# Side-chain changes in a minibinder against an SCP2 domain-containing protein

The target was an SCP2 domain-containing protein from a Planctomycetota bacterium.

Target sequence: MSEELKEIFDNMKKRYRQGIIEKKTTYYFSLGDDADHKWTVTLSPKTCTVKKGKNENADCVLKTSPNLFKRMVYGKFRPGPIDFVMGKVKSNDPEKLKQLSKAFTLPN

Starting binder: GEEEKEEVTEEEAKEVVEYLRKKGLSEEEMKKRMRKELLEFFEFAGGSAAEAEAVNVFAQIVRYLEREERQ

Predicted structure:
């Protein structure tokens, strides 16, 4: 799992769509309890910077399982209302998650 | 907005209610928790279709919960 997540995050720069995010925004991905599965991504209008590790001061946090995250990245899963009620997907700023999803192309 | 959305099955509603009961929530606490989580979904998804879906999911689970409580 850790190698699969690393590949996803390492490839984010290639999939980044410039101009969608209008100001610098930091996202913390907490993908389960494993410290090795925690990633921080900083987006600006022109750049996407990826760094392994948590950031408790991030603008937006996504908490979900590594498997659900992988499925979302590959377009195999879209969170529904029951997924939120059951605690499978959690965020302090879901609107910023919506912006994030628009800022990247899906893998083919 | 169309009626093309998947409805909440009785099995899904049961799973949600059982999950919330395991957390020790009263009926009122379950409704409050569901409202909060469905608002998060709506903020994530956005638009009138997502709003309708959230409202419909809430109503269907509450209907199941109230029916079960009266049996």
């Amino acid at each position: 799992m850790s190698e699969e997540l690393k590949e996803i995050f390492d490839n984010m720069k290639k999939r980044y769509r410039q101009g969608i995010i209008e100001k610098k925004t930091t996202y913390y991905f907490s993908l389960g309890d494993d410290a090795d599965h925690k990633w921080t991504v900083t987006l600006s209008p022109k750049t996407c910077t990826v760094k392994k590790g948590k950031n408790e001061n991030a603008d937006c946090v996504l908490k979900t399982s590594p498997n659900l995250f992988k499925r979302m990245v590959y377009g195999k899963f879209r969170p529904g209302p029951i997924d939120f009620v059951m605690g499978k997907v959690k965020s302090n700023d879901p609107e910023k998650l919506k912006q994030l999803s628009k800022a990247f192309t899906l893998p083919n | 907005g169309e009626e093309e959305k998947e409805e909440v099955t009785e099995e899904e509603a049961k799973e949600v209610v059982e999950y919330l009961r395991k957390k020790g929530l009263s009926e009122e606490e379950m409704k409050k928790r569901m409202r909060k989580e469905l608002l998060e979904f709506f903020e994530f998804a956005g638009g009138s279709a997502a709003e309708a879906e959230a409202v419909n999911v809430f109503a269907q689970i509450v209907r199941y919960l109230e029916r079960e409580e009266r049996q």

All structures and effects on binding described here were computed, not measured in an experiment.

## Round 1: Y19Q/L38F/F44Y

Y19Q/L38F/F44Y was predicted to be damaging. In the binder's first helix, Gln19 kept the tyrosine's hydrogen bond to the backbone of target Met86. In the second, Phe38 still met target Pro81 and Val85, and Tyr44 still met target Pro79, Phe84, Pro94 and Leu97. These preserved contacts did not explain the decline.

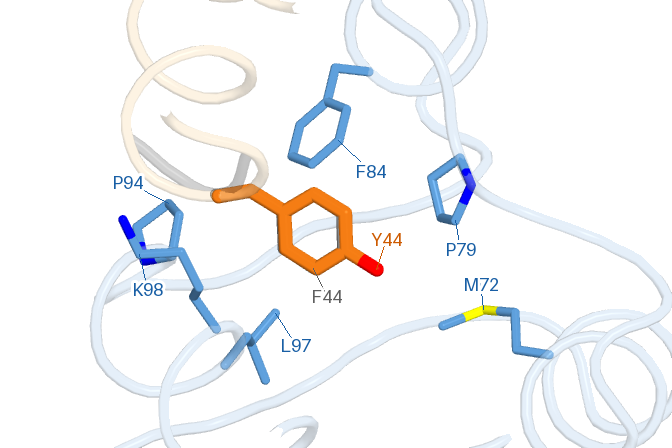
F44Y near target Pro79, Phe84, Pro94 and Leu97, with the old side chain gray, the new one orange and target residues blue. These views use one predicted model apiece and draw its polar contacts as dashes; the text goes by what most predictions agree on, which may be fewer bonds.

## Round 2: V57D

V57D scored far below the parent sequence. Val57, in the binder's third helix, had rested against target Pro81, which aspartate only grazed, and binder Leu38 lost its hold on target Pro81 and Val85. A charge was probably costly beside this nonpolar patch, where it would shed water without finding a partner.

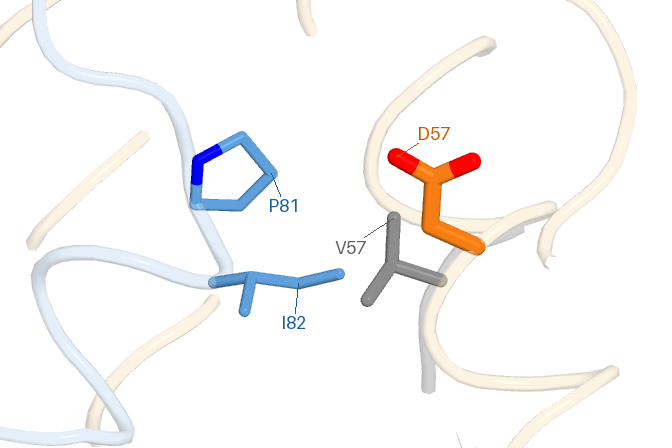
V57D beside target Pro81 and Ile82.

## Round 3: F41M/E53I/V57Y

F41M/E53I/V57Y was predicted to be severely damaging, and the binder could not be placed reliably. All three original residues had touched target Pro81, with Phe41 of the second helix also covering target Gly80 and Phe84. Losing that ring or crowding the proline could have been responsible.

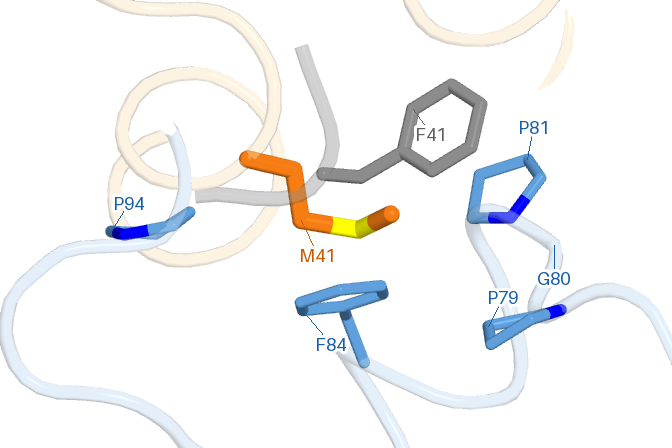
F41M, overlaid on the earlier pose, near target Gly80, Pro81 and Phe84.

## Round 4: F41L

On its own, F41L scored far below the parent sequence and left the binding mode uncertain. Leucine is hydrophobic but lacks a flat aromatic face, which suggested that binder position 41 needed a ring to lie across target Gly80, Pro81 and Phe84.

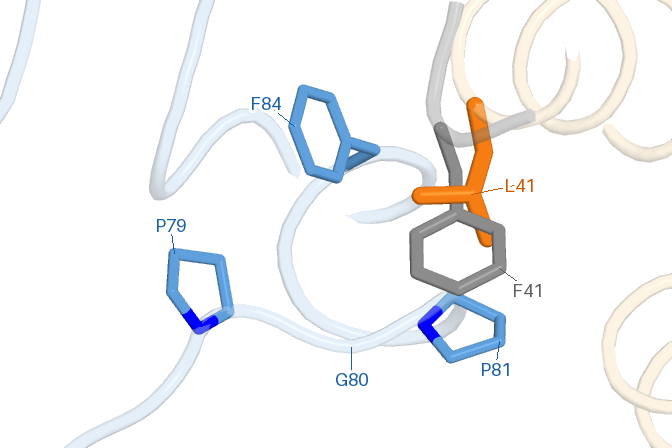
F41L near target Gly80, Pro81 and Phe84.

## Round 5: E43H/F44L/E53Q

E43H/F44L/E53Q was predicted to be tolerated, scoring about level with the parent sequence. In the binder's second helix, His43 retained target Pro94 and added a hydrogen bond to target Glu95, while Leu44 exchanged target Pro79 for Lys98. Binder Gln53 stayed against target Pro81. With no net gain, the parent was kept.

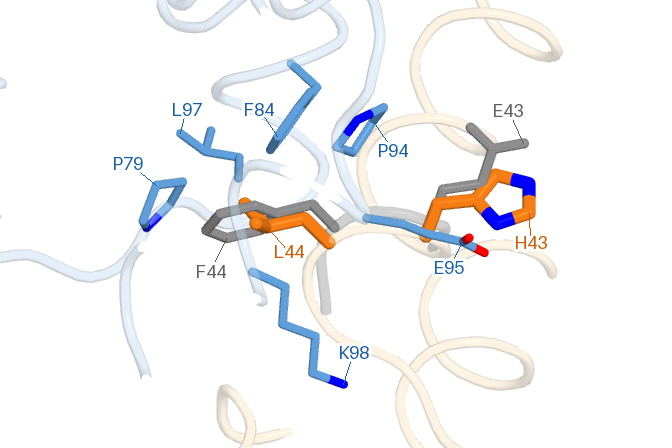
F44L and E43H among target Phe84, Pro94, Glu95, Leu97 and Lys98.

## Round 6: E43D/E53A/V57I

The prediction for E43D/E53A/V57I was likewise neutral, so the changes were not adopted. The binder's shortened Asp43 only skimmed target Pro94, and Ala53 lost steady contact altogether, while the larger Ile57 reached target Ile82 as well as Pro81. Either the effects cancelled or the two glutamates had contributed little.

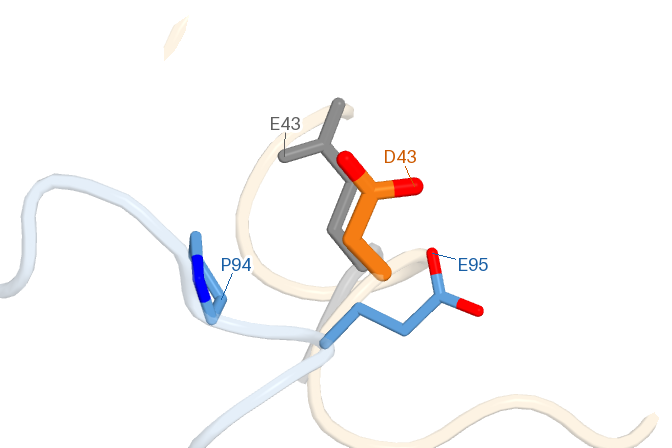
E43D beside target Pro94 and Glu95.

## Round 7: Y19E/M34A/F44N

Y19E/M34A/F44N fell far below the parent sequence in score, with no dependable model of the complex. The binder gave up its tyrosine at target Met86 and a second-helix methionine that had brushed target Val85. It also offered polar Asn44 to the hydrophobic site around target Phe84 and Leu97, a plausible but unisolated cause.

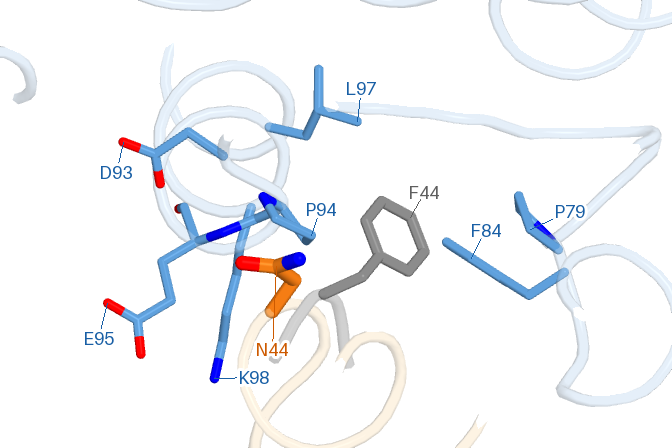
F44N, overlaid on the earlier pose, near target Pro79, Phe84, Pro94 and Leu97.

## Round 8: E12F/E53W

E12F/E53W was predicted to be heavily damaging, leaving the binder's position unresolved. Binder Glu12, in the first helix, had touched target Ile82, and Glu53 had touched target Pro81. Although both partners were nonpolar, one or both large rings may not have fitted.

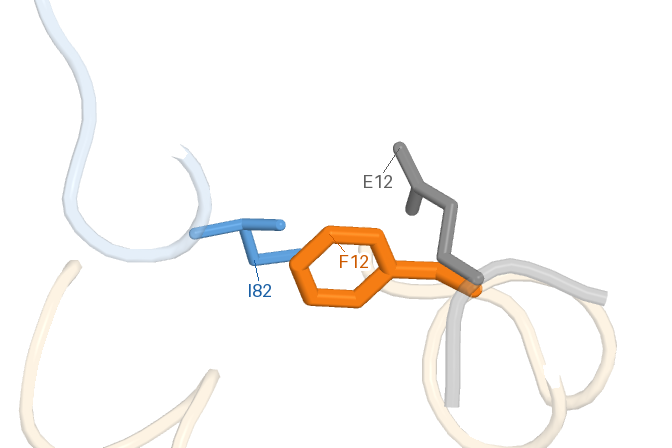
E12F, overlaid on the earlier pose, beside target Ile82.

## Round 9: E15D/E37Q/F44V

E15D/E37Q/F44V scored far below the parent sequence. Position 15, in the binder's first helix, stayed on the fringe of target Met86. In the second helix, Gln37 lost the glutamate's salt bridge to target Lys90, and the small Val44 no longer reached target Pro79. Either the lost charge pair or poorer filling could have mattered.

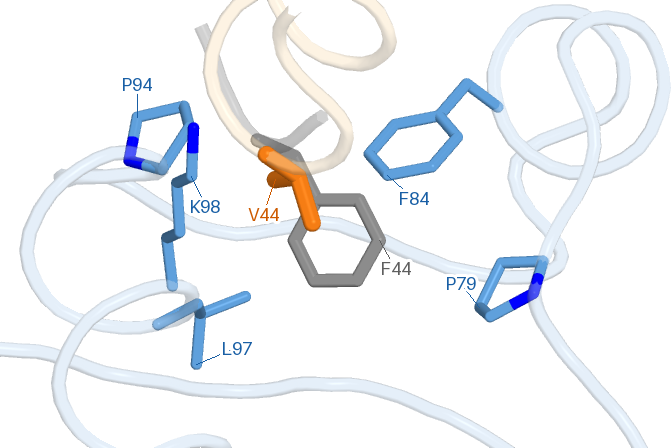
F44V among target Pro79, Phe84, Pro94 and Leu97.

## Round 10: E15A/A45L

A large predicted loss followed E15A/A45L, and no trustworthy arrangement emerged. Binder Glu15 had hardly engaged target Met86, whereas Ala45, in the second helix, had formed a backbone hydrogen bond to target Lys98. The bulkier leucine may have prevented that close approach.

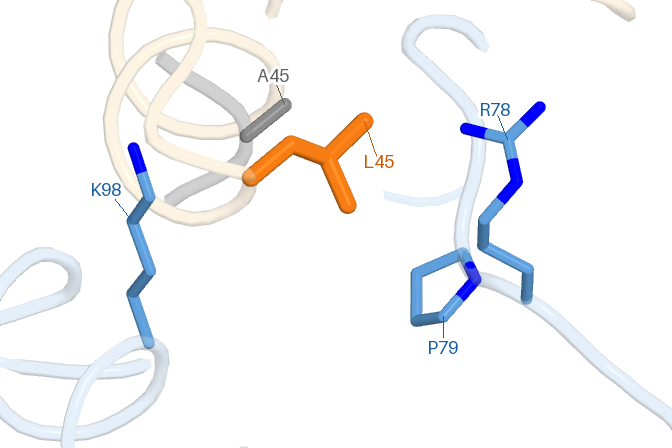
A45L, overlaid on the earlier pose, near target Arg78, Pro79 and Lys98.

## Round 11: E12L/Y19S

E12L/Y19S was predicted to be damaging. Binder Leu12 preserved the contact with target Ile82. Ser19 still touched target Met86 but lost the hydrogen bond to its backbone, probably because serine was too short to span the gap.

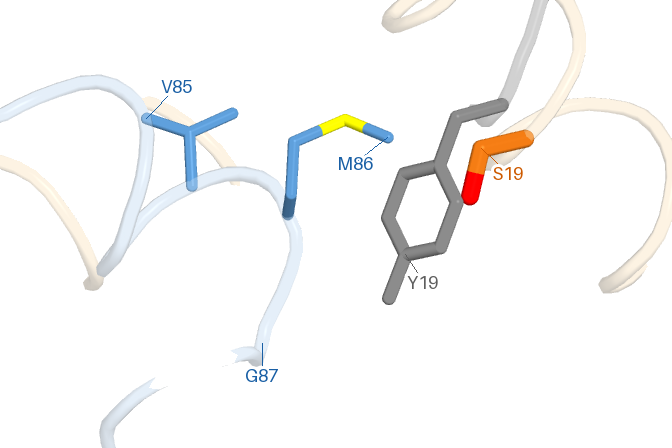
Y19S near target Val85, Met86 and Gly87.

## Round 12: F41L/E43T

F41L/E43T scored far below the parent sequence, without a credible binding geometry. Removing the binder's ring from target Pro81 and Phe84 had been enough to do this in round 4, so little could be learned about threonine beside target Pro94.

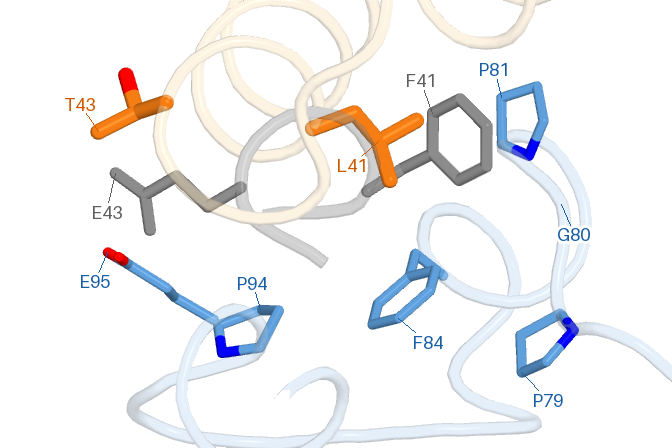
F41L and E43T near target Pro81, Phe84, Pro94 and Glu95.

## Round 13: E15Y/E37R/F44Q

E15Y/E37R/F44Q was predicted to be strongly damaging, and the complex could not be modelled with confidence. Binder Arg37 put a positive charge where glutamate had paired with target Lys90, Gln44 replaced a ring in a hydrophobic site, and Tyr15 added bulk near target Met86. Their effects could not be separated.

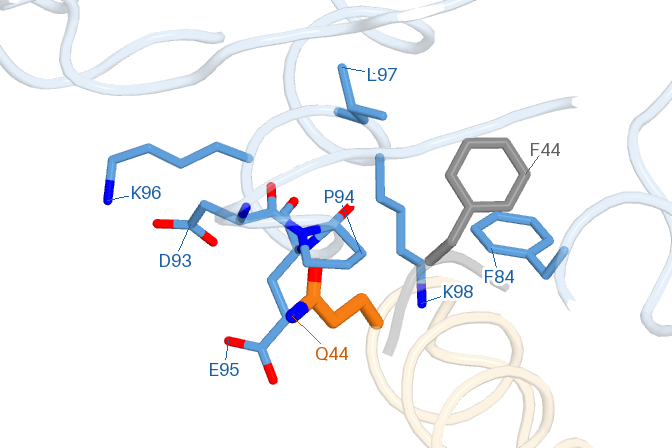
F44Q, overlaid on the earlier pose, near target Phe84, Pro94 and Leu97.

## Round 14: Y19R/F44Y

Y19R/F44Y was predicted to be advantageous and became the parent sequence. Where Tyr19 had bonded only to the backbone of target Met86, binder Arg19 bonded to that of Val85 too and lay against target Gly87. Arginine's reach and multiple donors suit the exposed carbonyls at a helix end. Binder Tyr44 kept target Pro79, Phe84 and Leu97 but lost Pro94. Because F44Y had also appeared in round 1, arginine was the likelier contributor, though it was never tested alone.

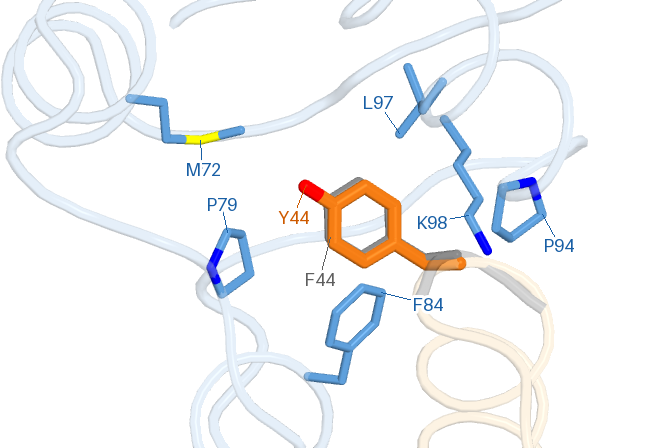
F44Y among target Pro79, Phe84, Pro94 and Leu97.

## Round 15: V57T

V57T scored about the same as the new parent sequence and was not retained. Binder Thr57, similar in shape to valine, maintained the contact with target Pro81. The site apparently accepted a neutral hydroxyl far more readily than aspartate's charge.

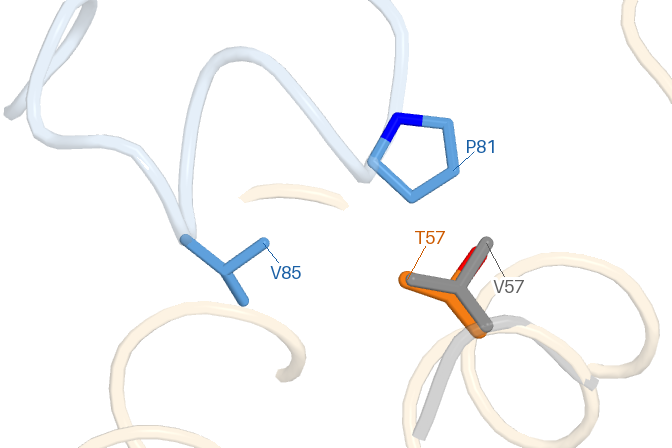
V57T near target Pro81 and Val85.

## Round 16: E43L

E43L scored above the parent sequence and was carried forward. Binder Glu43 had touched target Pro94, and leucine extended that contact to Glu95. Nearby, binder Glu40 gained a hydrogen bond to the backbone of target Ser91, and Tyr44 reached target Lys98. Leucine probably covered the proline better. Relief of charge repulsion with target Glu95 may have helped, although the variant carrying His43 had shown no net gain.

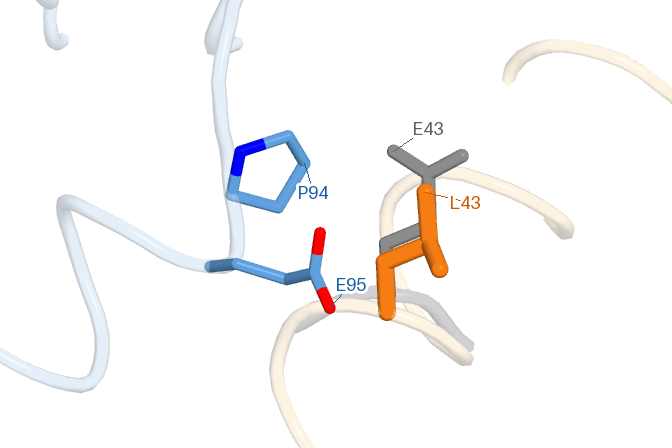
E43L beside target Pro94 and Glu95.

## Round 17: E37K/A52G

E37K/A52G was predicted to be damaging. Binder Lys37 touched target Phe84 as well as Val85, but the hydrogen bonds from binder Arg19 to target Val85 and from binder Glu40 to target Ser91 disappeared. Binder position 52 made no lasting contact before or after. Lysine may have been unfavorable near target Lys90, or glycine may have loosened the binder's third helix.

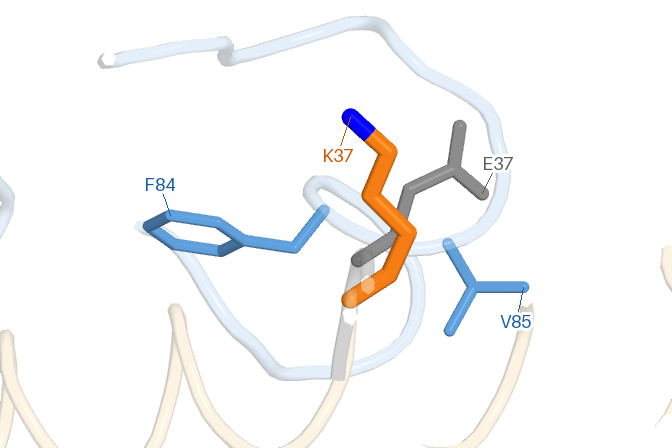
E37K beside target Phe84 and Val85.

## Round 18: E15A/F41Y/E53K

E15A/F41Y/E53K scored above the parent sequence and replaced it. Binder Tyr41 preserved the aromatic contact with target Gly80, Pro81 and Phe84, Ala15 still met target Met86, and Lys53 remained marginal to target Pro81. These similar contacts left the gain unexplained. The presence of E15A here did point toward A45L as the trouble in round 10.

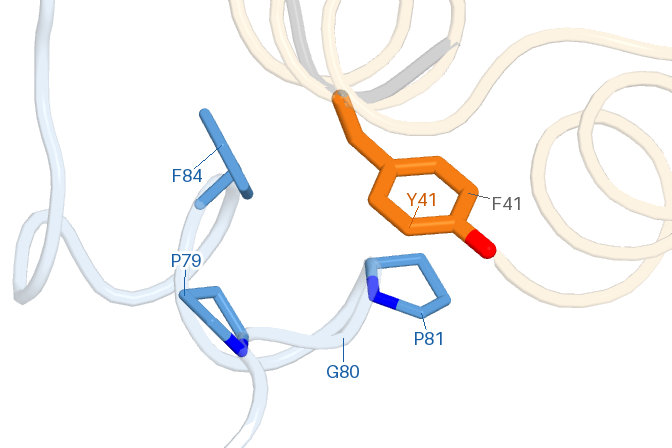
F41Y near target Gly80, Pro81 and Phe84.

## The resulting design

The best design carried E15A/Y19R/F41Y/E43L/F44Y/E53K and scored far above the starting binder, with a confidently predicted interface.

Final binder: GEEEKEEVTEEEAKAVVERLRKKGLSEEEMKKRMRKELLEYFLYAGGSAAEAKAVNVFAQIVRYLEREERQ

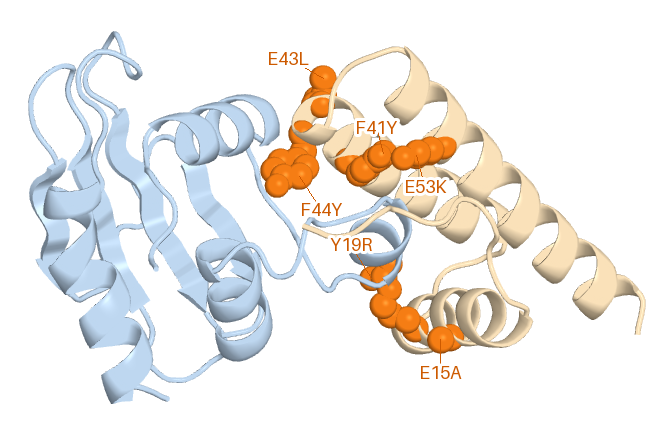
The final complex, with the target pale blue, the binder pale orange and changed side chains as orange spheres.

## What the target wanted

The predictions favored hydrophobic coverage of target Pro81, Phe84, Val85, Pro94 and Leu97, mainly from the binder's second helix. On the binder, that meant an aromatic ring at 41, a sizeable hydrophobic side chain at 44 (phenylalanine, tyrosine or leucine), and leucine at 43, with Leu38 retained. Position 57 suited a compact, uncharged residue such as valine, threonine or isoleucine. At the edges, the favored design used Arg19 to bond to the backbone of target Val85 and Met86, and kept Glu37, Glu40 and the small Ala45.

The clearest changes to avoid were leucine at binder position 41 and aspartate at 57, each predicted to be very damaging alone. Evidence from combined changes also argued, less firmly, against small or amide side chains at 44, serine at 19, positive charge at 37, bulk at 45, and large rings at 12 and 53 together.